Fitting a nanobody to a bacterial nucleotidyltransferase

The surface this nanobody covers is mostly helical, with a few loop and strand residues alongside. It belongs to a bacterial nucleotidyltransferase, and it offers a mixture of aromatic rings, small polar side chains and charged groups.

Target sequence: MITQQQIDIIKNFLIKNLDVDVIYLFGSSVKNTMREDSDIDIAFLSEKSVDPFDLFLLSQKLADLVGREVDLIDIKKATTVFQTQIISTGIVIYSRDEKKRAIFEMITYKSYARLNEEREEILDKIKESGSIYAK

Starting nanobody: EVQLVESGGGLVQPGGSLRLSCTASGMDISINLVGWYRQAPGNQRELAATISARGVTYYADSVKGRFTISRDKNTVYLQMNSLKPEDTAVYYCHLTSFPGYEGYTEYWGQGTQVTVSS

Co-folded model of the target and the binder:
Amino acid sequence: MITQQQIDIIKNFLIKNLDVDVIYLFGSSVKNTMREDSDIDIAFLSEKSVDPFDLFLLSQKLADLVGREVDLIDIKKATTVFQTQIISTGIVIYSRDEKKRAIFEMITYKSYARLNEEREEILDKIKESGSIYAK
Amino acid sequence: EVQLVESGGGLVQPGGSLRLSCTASGMDISINLVGWYRQAPGNQRELAATISARGVTYYADSVKGRFTISRDKNTVYLQMNSLKPEDTAVYYCHLTSFPGYEGYTEYWGQGTQVTVSS
Repeated sequence: MITQQQIDIIKNFLIKNLDVDVIYLFGSSVKNTMREDSDIDIAFLSEKSVDPFDLFLLSQKLADLVGREVDLIDIKKATTVFQTQIISTGIVIYSRDEKKRAIFEMITYKSYARLNEEREEILDKIKESGSIYAK
Repeated sequence: EVQLVESGGGLVQPGGSLRLSCTASGMDISINLVGWYRQAPGNQRELAATISARGVTYYADSVKGRFTISRDKNTVYLQMNSLKPEDTAVYYCHLTSFPGYEGYTEYWGQGTQVTVSS
């Protein structure tokens, strides 16, 4: 299980380095199956744009501080399905502005619903014509 | 072998209420995202309401304030109040399971008809 000391380290590090609005823990970090050597899966929401190489370096520094490998995910850049997974299965360990978080999550669920709607529309057209070129 | 079973549909007059139920079998729902979608004749299927494993809800604008989605163990409910003829549709339960980093699986129910007619 991830410790409160590790949670505090994560919060302080991400606030300082990424000016985060929200921090999520997800994956094995929030399940009873976490082992001592399991990665800590962290997602963050920030208005600060971070290049992938800089984010990798930050993840390595954070891993040194918490004593475990860390996956550090910029949730704005994740796919809709991954964003949905993070917000629906993860836990919030930090939120600067609950209204901003609620709006982000609402938009994510709406986007996921749109994917499901579009897929069913395509399937309906295939059934009607037997072709993907339908109407 | 996950199965979703919808129930609670029927014929109701405008202004009436119905309560839909979606029961999941063959699945541990502790981390599931569940939604109610609806499809009227000639229209595409559209989301009405969704609830996350953590109890966070989202509603389409057309049903906000009238529909309430909730969860009790392996059952998800859609309480539909102040029903309108425009709510007439087949209502489908949709479940998304995230079993880990490996991806996701999703399931649809067979649908339950809701008809709002004066």

Residues are numbered sequentially along each chain, without an antibody numbering scheme. Every structure here is predicted, and every verdict on binding is computed from those models rather than measured. Each design adds mutations to the best nanobody so far, called the reference, and is compared with it.

The first design changes valine 56 to alanine, threonine 96 to phenylalanine and tyrosine 101 to arginine. Val56, in the nanobody's CDR2 loop, touches target Tyr109. In CDR3, Thr96 hydrogen bonds to target Tyr112, while Tyr101 lies against target Phe26 and Phe82 and hydrogen bonds to Asp41. The combination is predicted to weaken binding greatly. The nanobody cannot be placed reliably, perhaps because two hydrogen bonds and some packing are disturbed at once.

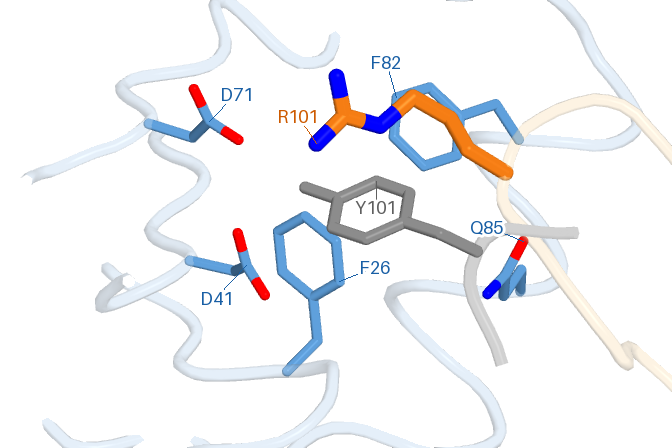
Tyrosine 101 to arginine, overlaid on the reference pose, with the old side chain gray, the new one orange and target residues including Phe26, Asp41 and Phe82 blue. Here and below, any dashes link polar atoms that lie close in one sampled model; the discussion ignores those that don't recur across predictions.

Next come tyrosine 58 to tryptophan in CDR2 and phenylalanine 98 to tyrosine in CDR3. Tyr58 covers target Met106, Tyr109 and Lys110, and Phe98 rests on target Thr84, Gln85 and Thr89. This design comes out far behind in the prediction, with no dependable model of the complex. Both side chains grow, so crowding at either site is plausible.

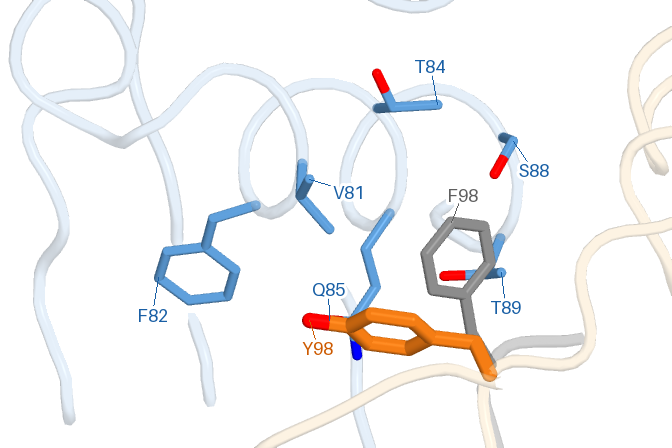
Phenylalanine 98 to tyrosine, overlaid on the reference pose beside target Thr84, Gln85 and Thr89.

Another design combines leucine 33 to phenylalanine, phenylalanine 98 to asparagine and glutamate 106 to threonine. Leu33, in CDR1, touches target Tyr109 and Tyr112, Phe98 covers the patch around target Gln85, and Glu106 in CDR3 forms a salt bridge with target Arg119. The predicted effect is strongly negative, and the binding geometry is uncertain. Extra bulk at 33, a missing ring at 98 or the lost charge could each contribute.

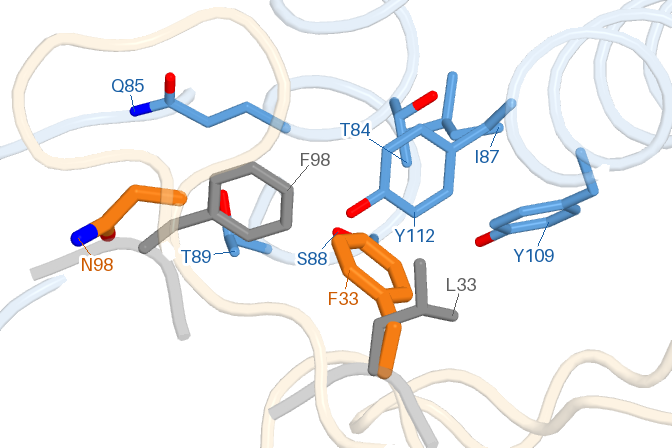
Leucine 33 to phenylalanine and phenylalanine 98 to asparagine, overlaid on the reference pose near target Gln85, Tyr109 and Tyr112.

Threonine 50 to methionine alters a CDR2 residue that only grazes target Tyr109. The mutation is predicted to strengthen binding. Met50 settles against that tyrosine, suggesting that a longer, nonpolar side chain fills space that threonine leaves open. This design becomes the reference.

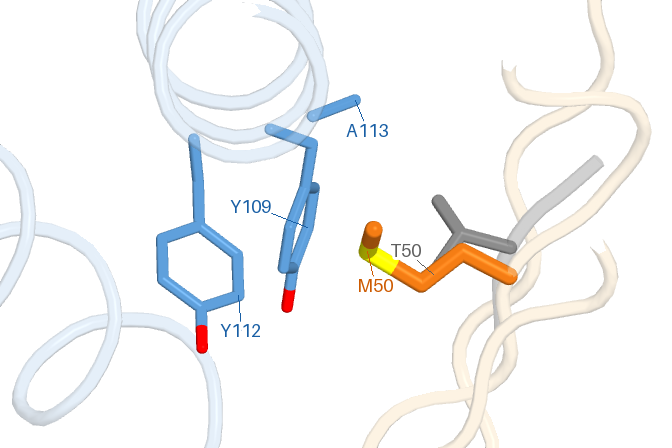
Threonine 50 to methionine beside target Tyr109, Tyr112 and Ala113.

Also in CDR2, alanine 53 to proline comes with arginine 54 to histidine and tyrosine 58 to asparagine. Ala53 brushes target Ser88 and Thr89. Arg54 hydrogen bonds to the target backbone at Ile87, Ser88 and Gly90 and pairs with target Glu105, but also sits near the like-charged target Arg101. Tyr58 touches target Met106 and Lys110. The trio comes out ahead in the prediction and is carried forward.

Pro53 now presses against target Ser88, although the nanobody's Ser52 loses that contact. His54 hydrogen bonds to the target backbone at Ser88 and Gly90, and Asn58 does so at Met106 while still touching Lys110. Proline may steady the loop, and relief of charge repulsion may offset the lost salt bridge, but no single mutation can take the credit.

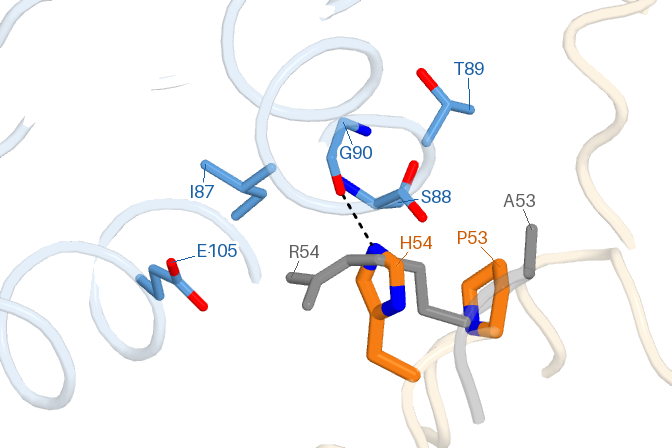
Arginine 54 to histidine and alanine 53 to proline near target Ser88, Gly90 and Glu105.

The next design pairs proline 53 to aspartate with glycine 100 to valine. Pro53 contacts target Ser88, and Gly100 in CDR3 uses its backbone to hydrogen bond with target Gln85. These mutations are predicted to impair binding severely, and no trustworthy pose emerges. Proline restricts a backbone and glycine permits unusual turns, so either loop may lose its shape.

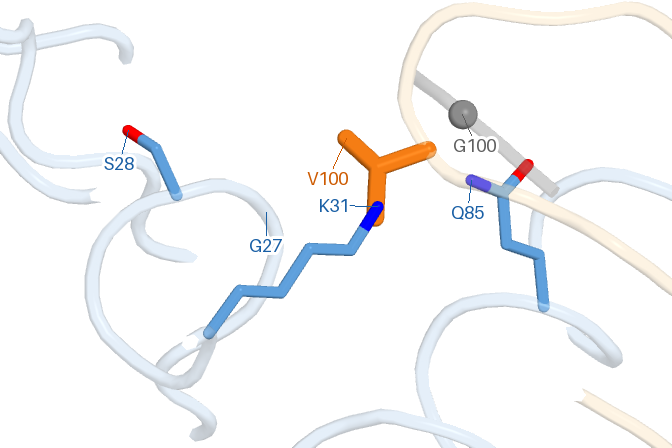
Glycine 100 to valine, overlaid on the reference pose near target Lys31 and Gln85.

Proline 53 to tyrosine changes the same contact with target Ser88, this time alone. The design falls far behind in the prediction. Its placement is too uncertain to interpret, though a large ring may fit poorly where compact proline sits.

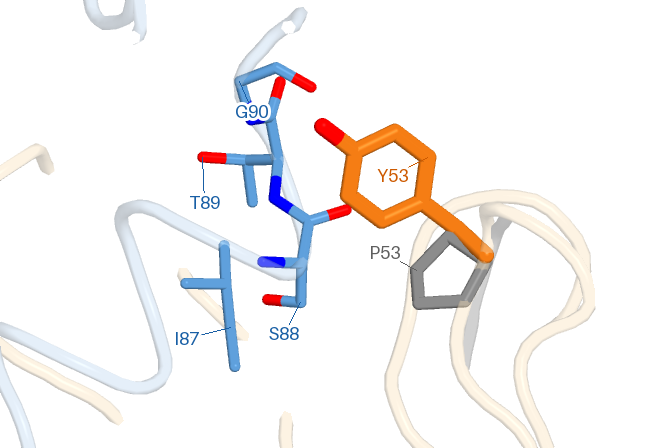
Proline 53 to tyrosine, overlaid on the reference pose beside target Ile87 through Gly90.

Methionine 50 to isoleucine and asparagine 58 to valine follow. In the reference, Met50 touches target Tyr109 and Ala113, while Asn58 hydrogen bonds to the backbone of target Met106 and touches Lys110. The predicted effect is positive, and both mutations join the reference. Ile50 keeps the contact with Tyr109, and Val58 trades the hydrogen bond for packing against target Met106, Tyr109 and Lys110. Compact, branched hydrophobic side chains seem to suit this helical face, though their separate contributions are unknown.

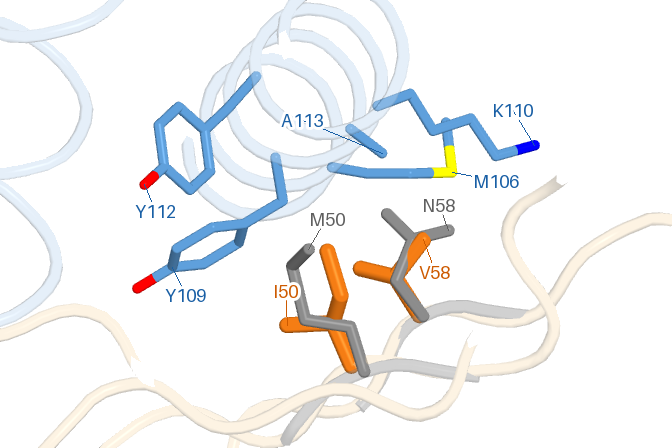
Asparagine 58 to valine and methionine 50 to isoleucine beside target Met106, Tyr109 and Lys110.

Leucine 33 to methionine is then paired with glycine 100 to glutamine. Leu33 spans target Tyr109 and Tyr112, and Gly100 makes its backbone hydrogen bond to target Gln85. Binding is predicted to weaken sharply. Met33 keeps both tyrosines and adds target Thr84 and Ser88, and Gln100 preserves the backbone bond. Elsewhere, however, nanobody His94 loses target Tyr112 and nanobody Trp108 loses target Glu120. The local gains may come at the expense of the wider fit.

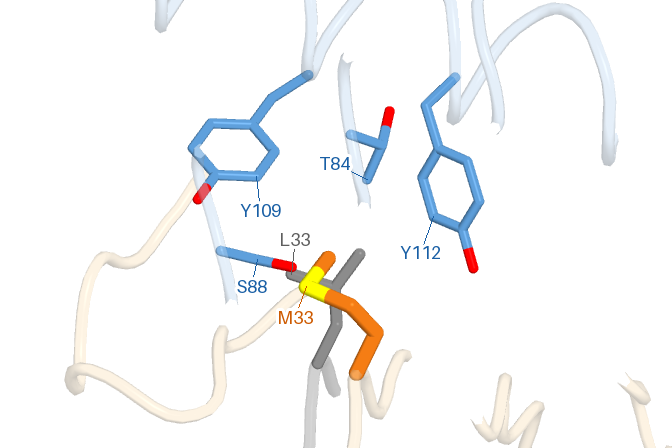
Leucine 33 to methionine among target Thr84, Ser88, Tyr109 and Tyr112.

Proline 53 to histidine replaces the ring that rests on target Ser88. The predicted effect is large and negative. His53 forms a hydrogen bond to the Ser88 backbone, but its neighbour His54 no longer nestles against that residue. The new bond apparently cannot make up for the close fit or loop shape that proline provides.

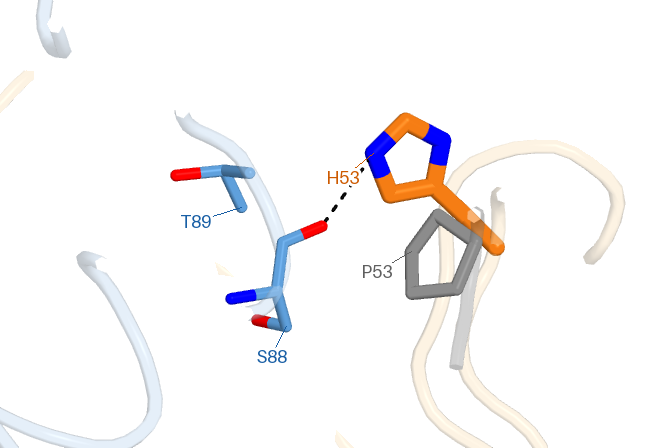
Proline 53 to histidine beside target Ser88 and Thr89.

Leucine 33 to alanine shortens the side chain touching target Tyr109 and Tyr112. It is predicted to impair binding substantially. Ala33 reaches only Tyr109. Nanobody His54 also loses its hold on target Ser88, and Val56 its contact with Tyr109, although nanobody Glu106 gains packing against target Arg119. Leucine probably both bridges the tyrosines and helps seat CDR2.

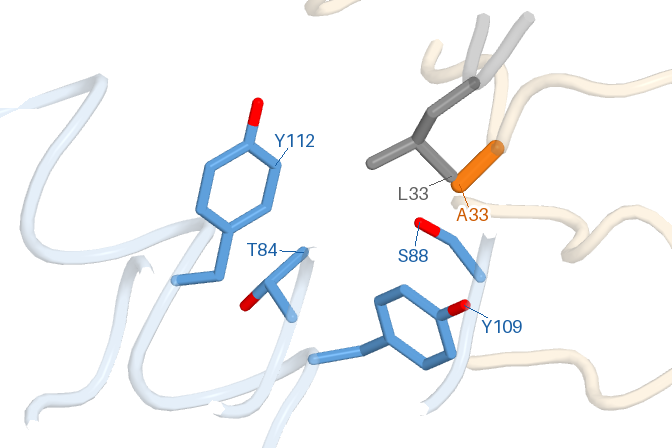
Leucine 33 to alanine near target Ser88, Tyr109 and Tyr112.

Serine 52 to aspartate and tyrosine 104 to leucine change a CDR2 contact with target Tyr109 and a CDR3 contact with target Val81, respectively. The pair comes out far behind in the prediction, without a convincing bound arrangement. Burying a charge beside Tyr109 could be costly, as could losing the ring over Val81.

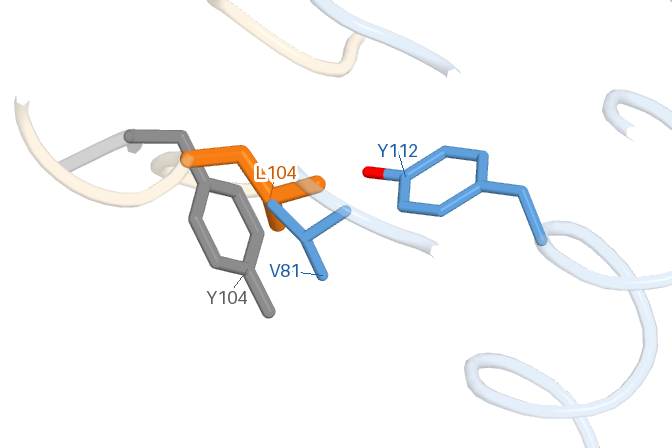
Tyrosine 104 to leucine, overlaid on the reference pose near target Val81 and Tyr112.

Another design changes histidine 54 to isoleucine, tyrosine 59 to leucine and tyrosine 101 to phenylalanine. His54 hydrogen bonds to the target backbone at Ser88 and Gly90, Tyr59 in CDR2 skims target Lys110, and Tyr101 lies against target Phe26, Asp41 and Phe82. Together they are predicted to weaken binding greatly, leaving the pose unresolved. Isoleucine cannot make histidine's side-chain hydrogen bonds, but the other mutations may matter too.

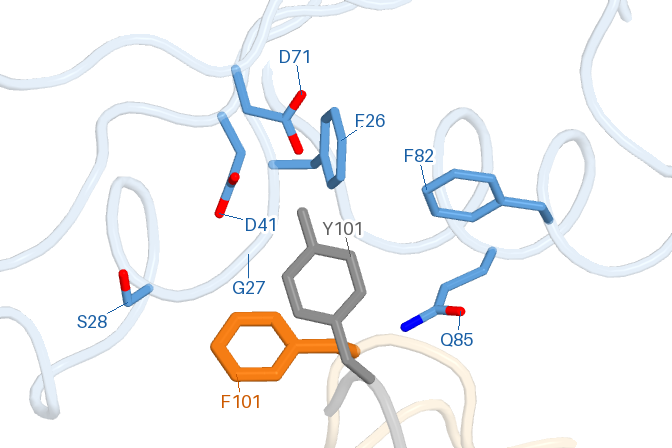
Tyrosine 101 to phenylalanine among target Phe26, Asp41 and Phe82.

Serine 52 to arginine and tyrosine 101 to lysine replace a contact with target Tyr109 and the ring against target Phe26, Asp41 and Phe82. The predicted effect is heavily negative, and there is no reliable complex to inspect. Arginine may crowd position 52, and lysine may be a poor substitute for aromatic packing despite the target's nearby aspartates.

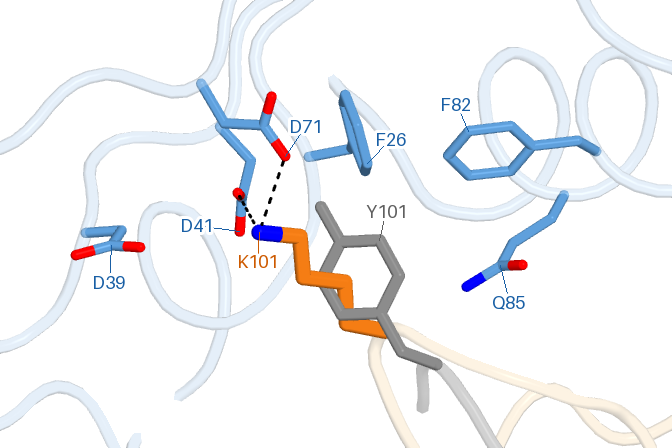
Tyrosine 101 to lysine near target Phe26, Asp39, Asp41 and Phe82.

Isoleucine 50 to threonine, proline 53 to alanine and histidine 54 to arginine restore three starting residues. Ile50 touches target Tyr109, Pro53 touches target Ser88, and His54 bonds to the target backbone at Ser88 and Gly90. This design lands far behind in the prediction. The pose shifts, Thr50 and Ala53 make no consistent contact, and Arg54 bonds to the target backbone at Ile87 and Gly90. Nanobody Tyr104 gains a hydrogen bond to target Arg119, but Gln39 loses target Asp124 and Val58 loses target Tyr109. The replaced residues seem, as a group, to help position the whole nanobody.

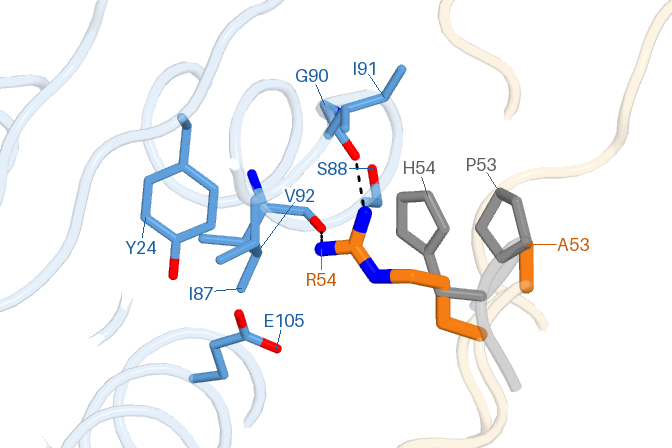
Histidine 54 to arginine and proline 53 to alanine near target Ile87, Ser88, Gly90 and Glu105.

The best design overall carries threonine 50 to isoleucine, alanine 53 to proline, arginine 54 to histidine and tyrosine 58 to valine, all in CDR2. Its interface is modelled with confidence, and it is predicted to bind far better than the starting nanobody.

Final nanobody: EVQLVESGGGLVQPGGSLRLSCTASGMDISINLVGWYRQAPGNQRELAAIISPHGVTVYADSVKGRFTISRDKNTVYLQMNSLKPEDTAVYYCHLTSFPGYEGYTEYWGQGTQVTVSS

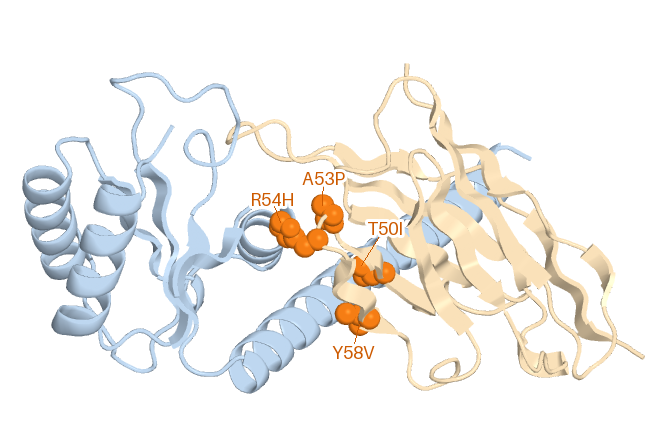
The final complex, with the target pale blue, the nanobody pale orange and the side chains that differ from the start as orange spheres.

Against this target, the predictions favor moderately sized hydrophobic side chains around target Tyr109 and Tyr112: leucine at nanobody position 33, and isoleucine at 50 together with valine at 58. Beside target Ser88, they favor proline at 53, accompanied by a histidine at 54 that can hydrogen bond to the target backbone.

The favored design also keeps the CDR3 rings of Phe98, Tyr101 and Tyr104, the small Gly100, and the polar contacts of Thr96 and Glu106, though these positions are changed only in combinations. Its framework residues Tyr37, Gln39, Arg45 and Trp108, never mutated here, supply polar contacts to target Asn116, Glu120 and Asp124.

The clearest things to avoid are shrinking Leu33 to alanine and replacing Pro53 with an aromatic residue. With less certainty, the predictions also disfavor larger or longer side chains at 33 and 100, and charges at 52 or 101. They favor new contacts that leave the rest of the interface well seated.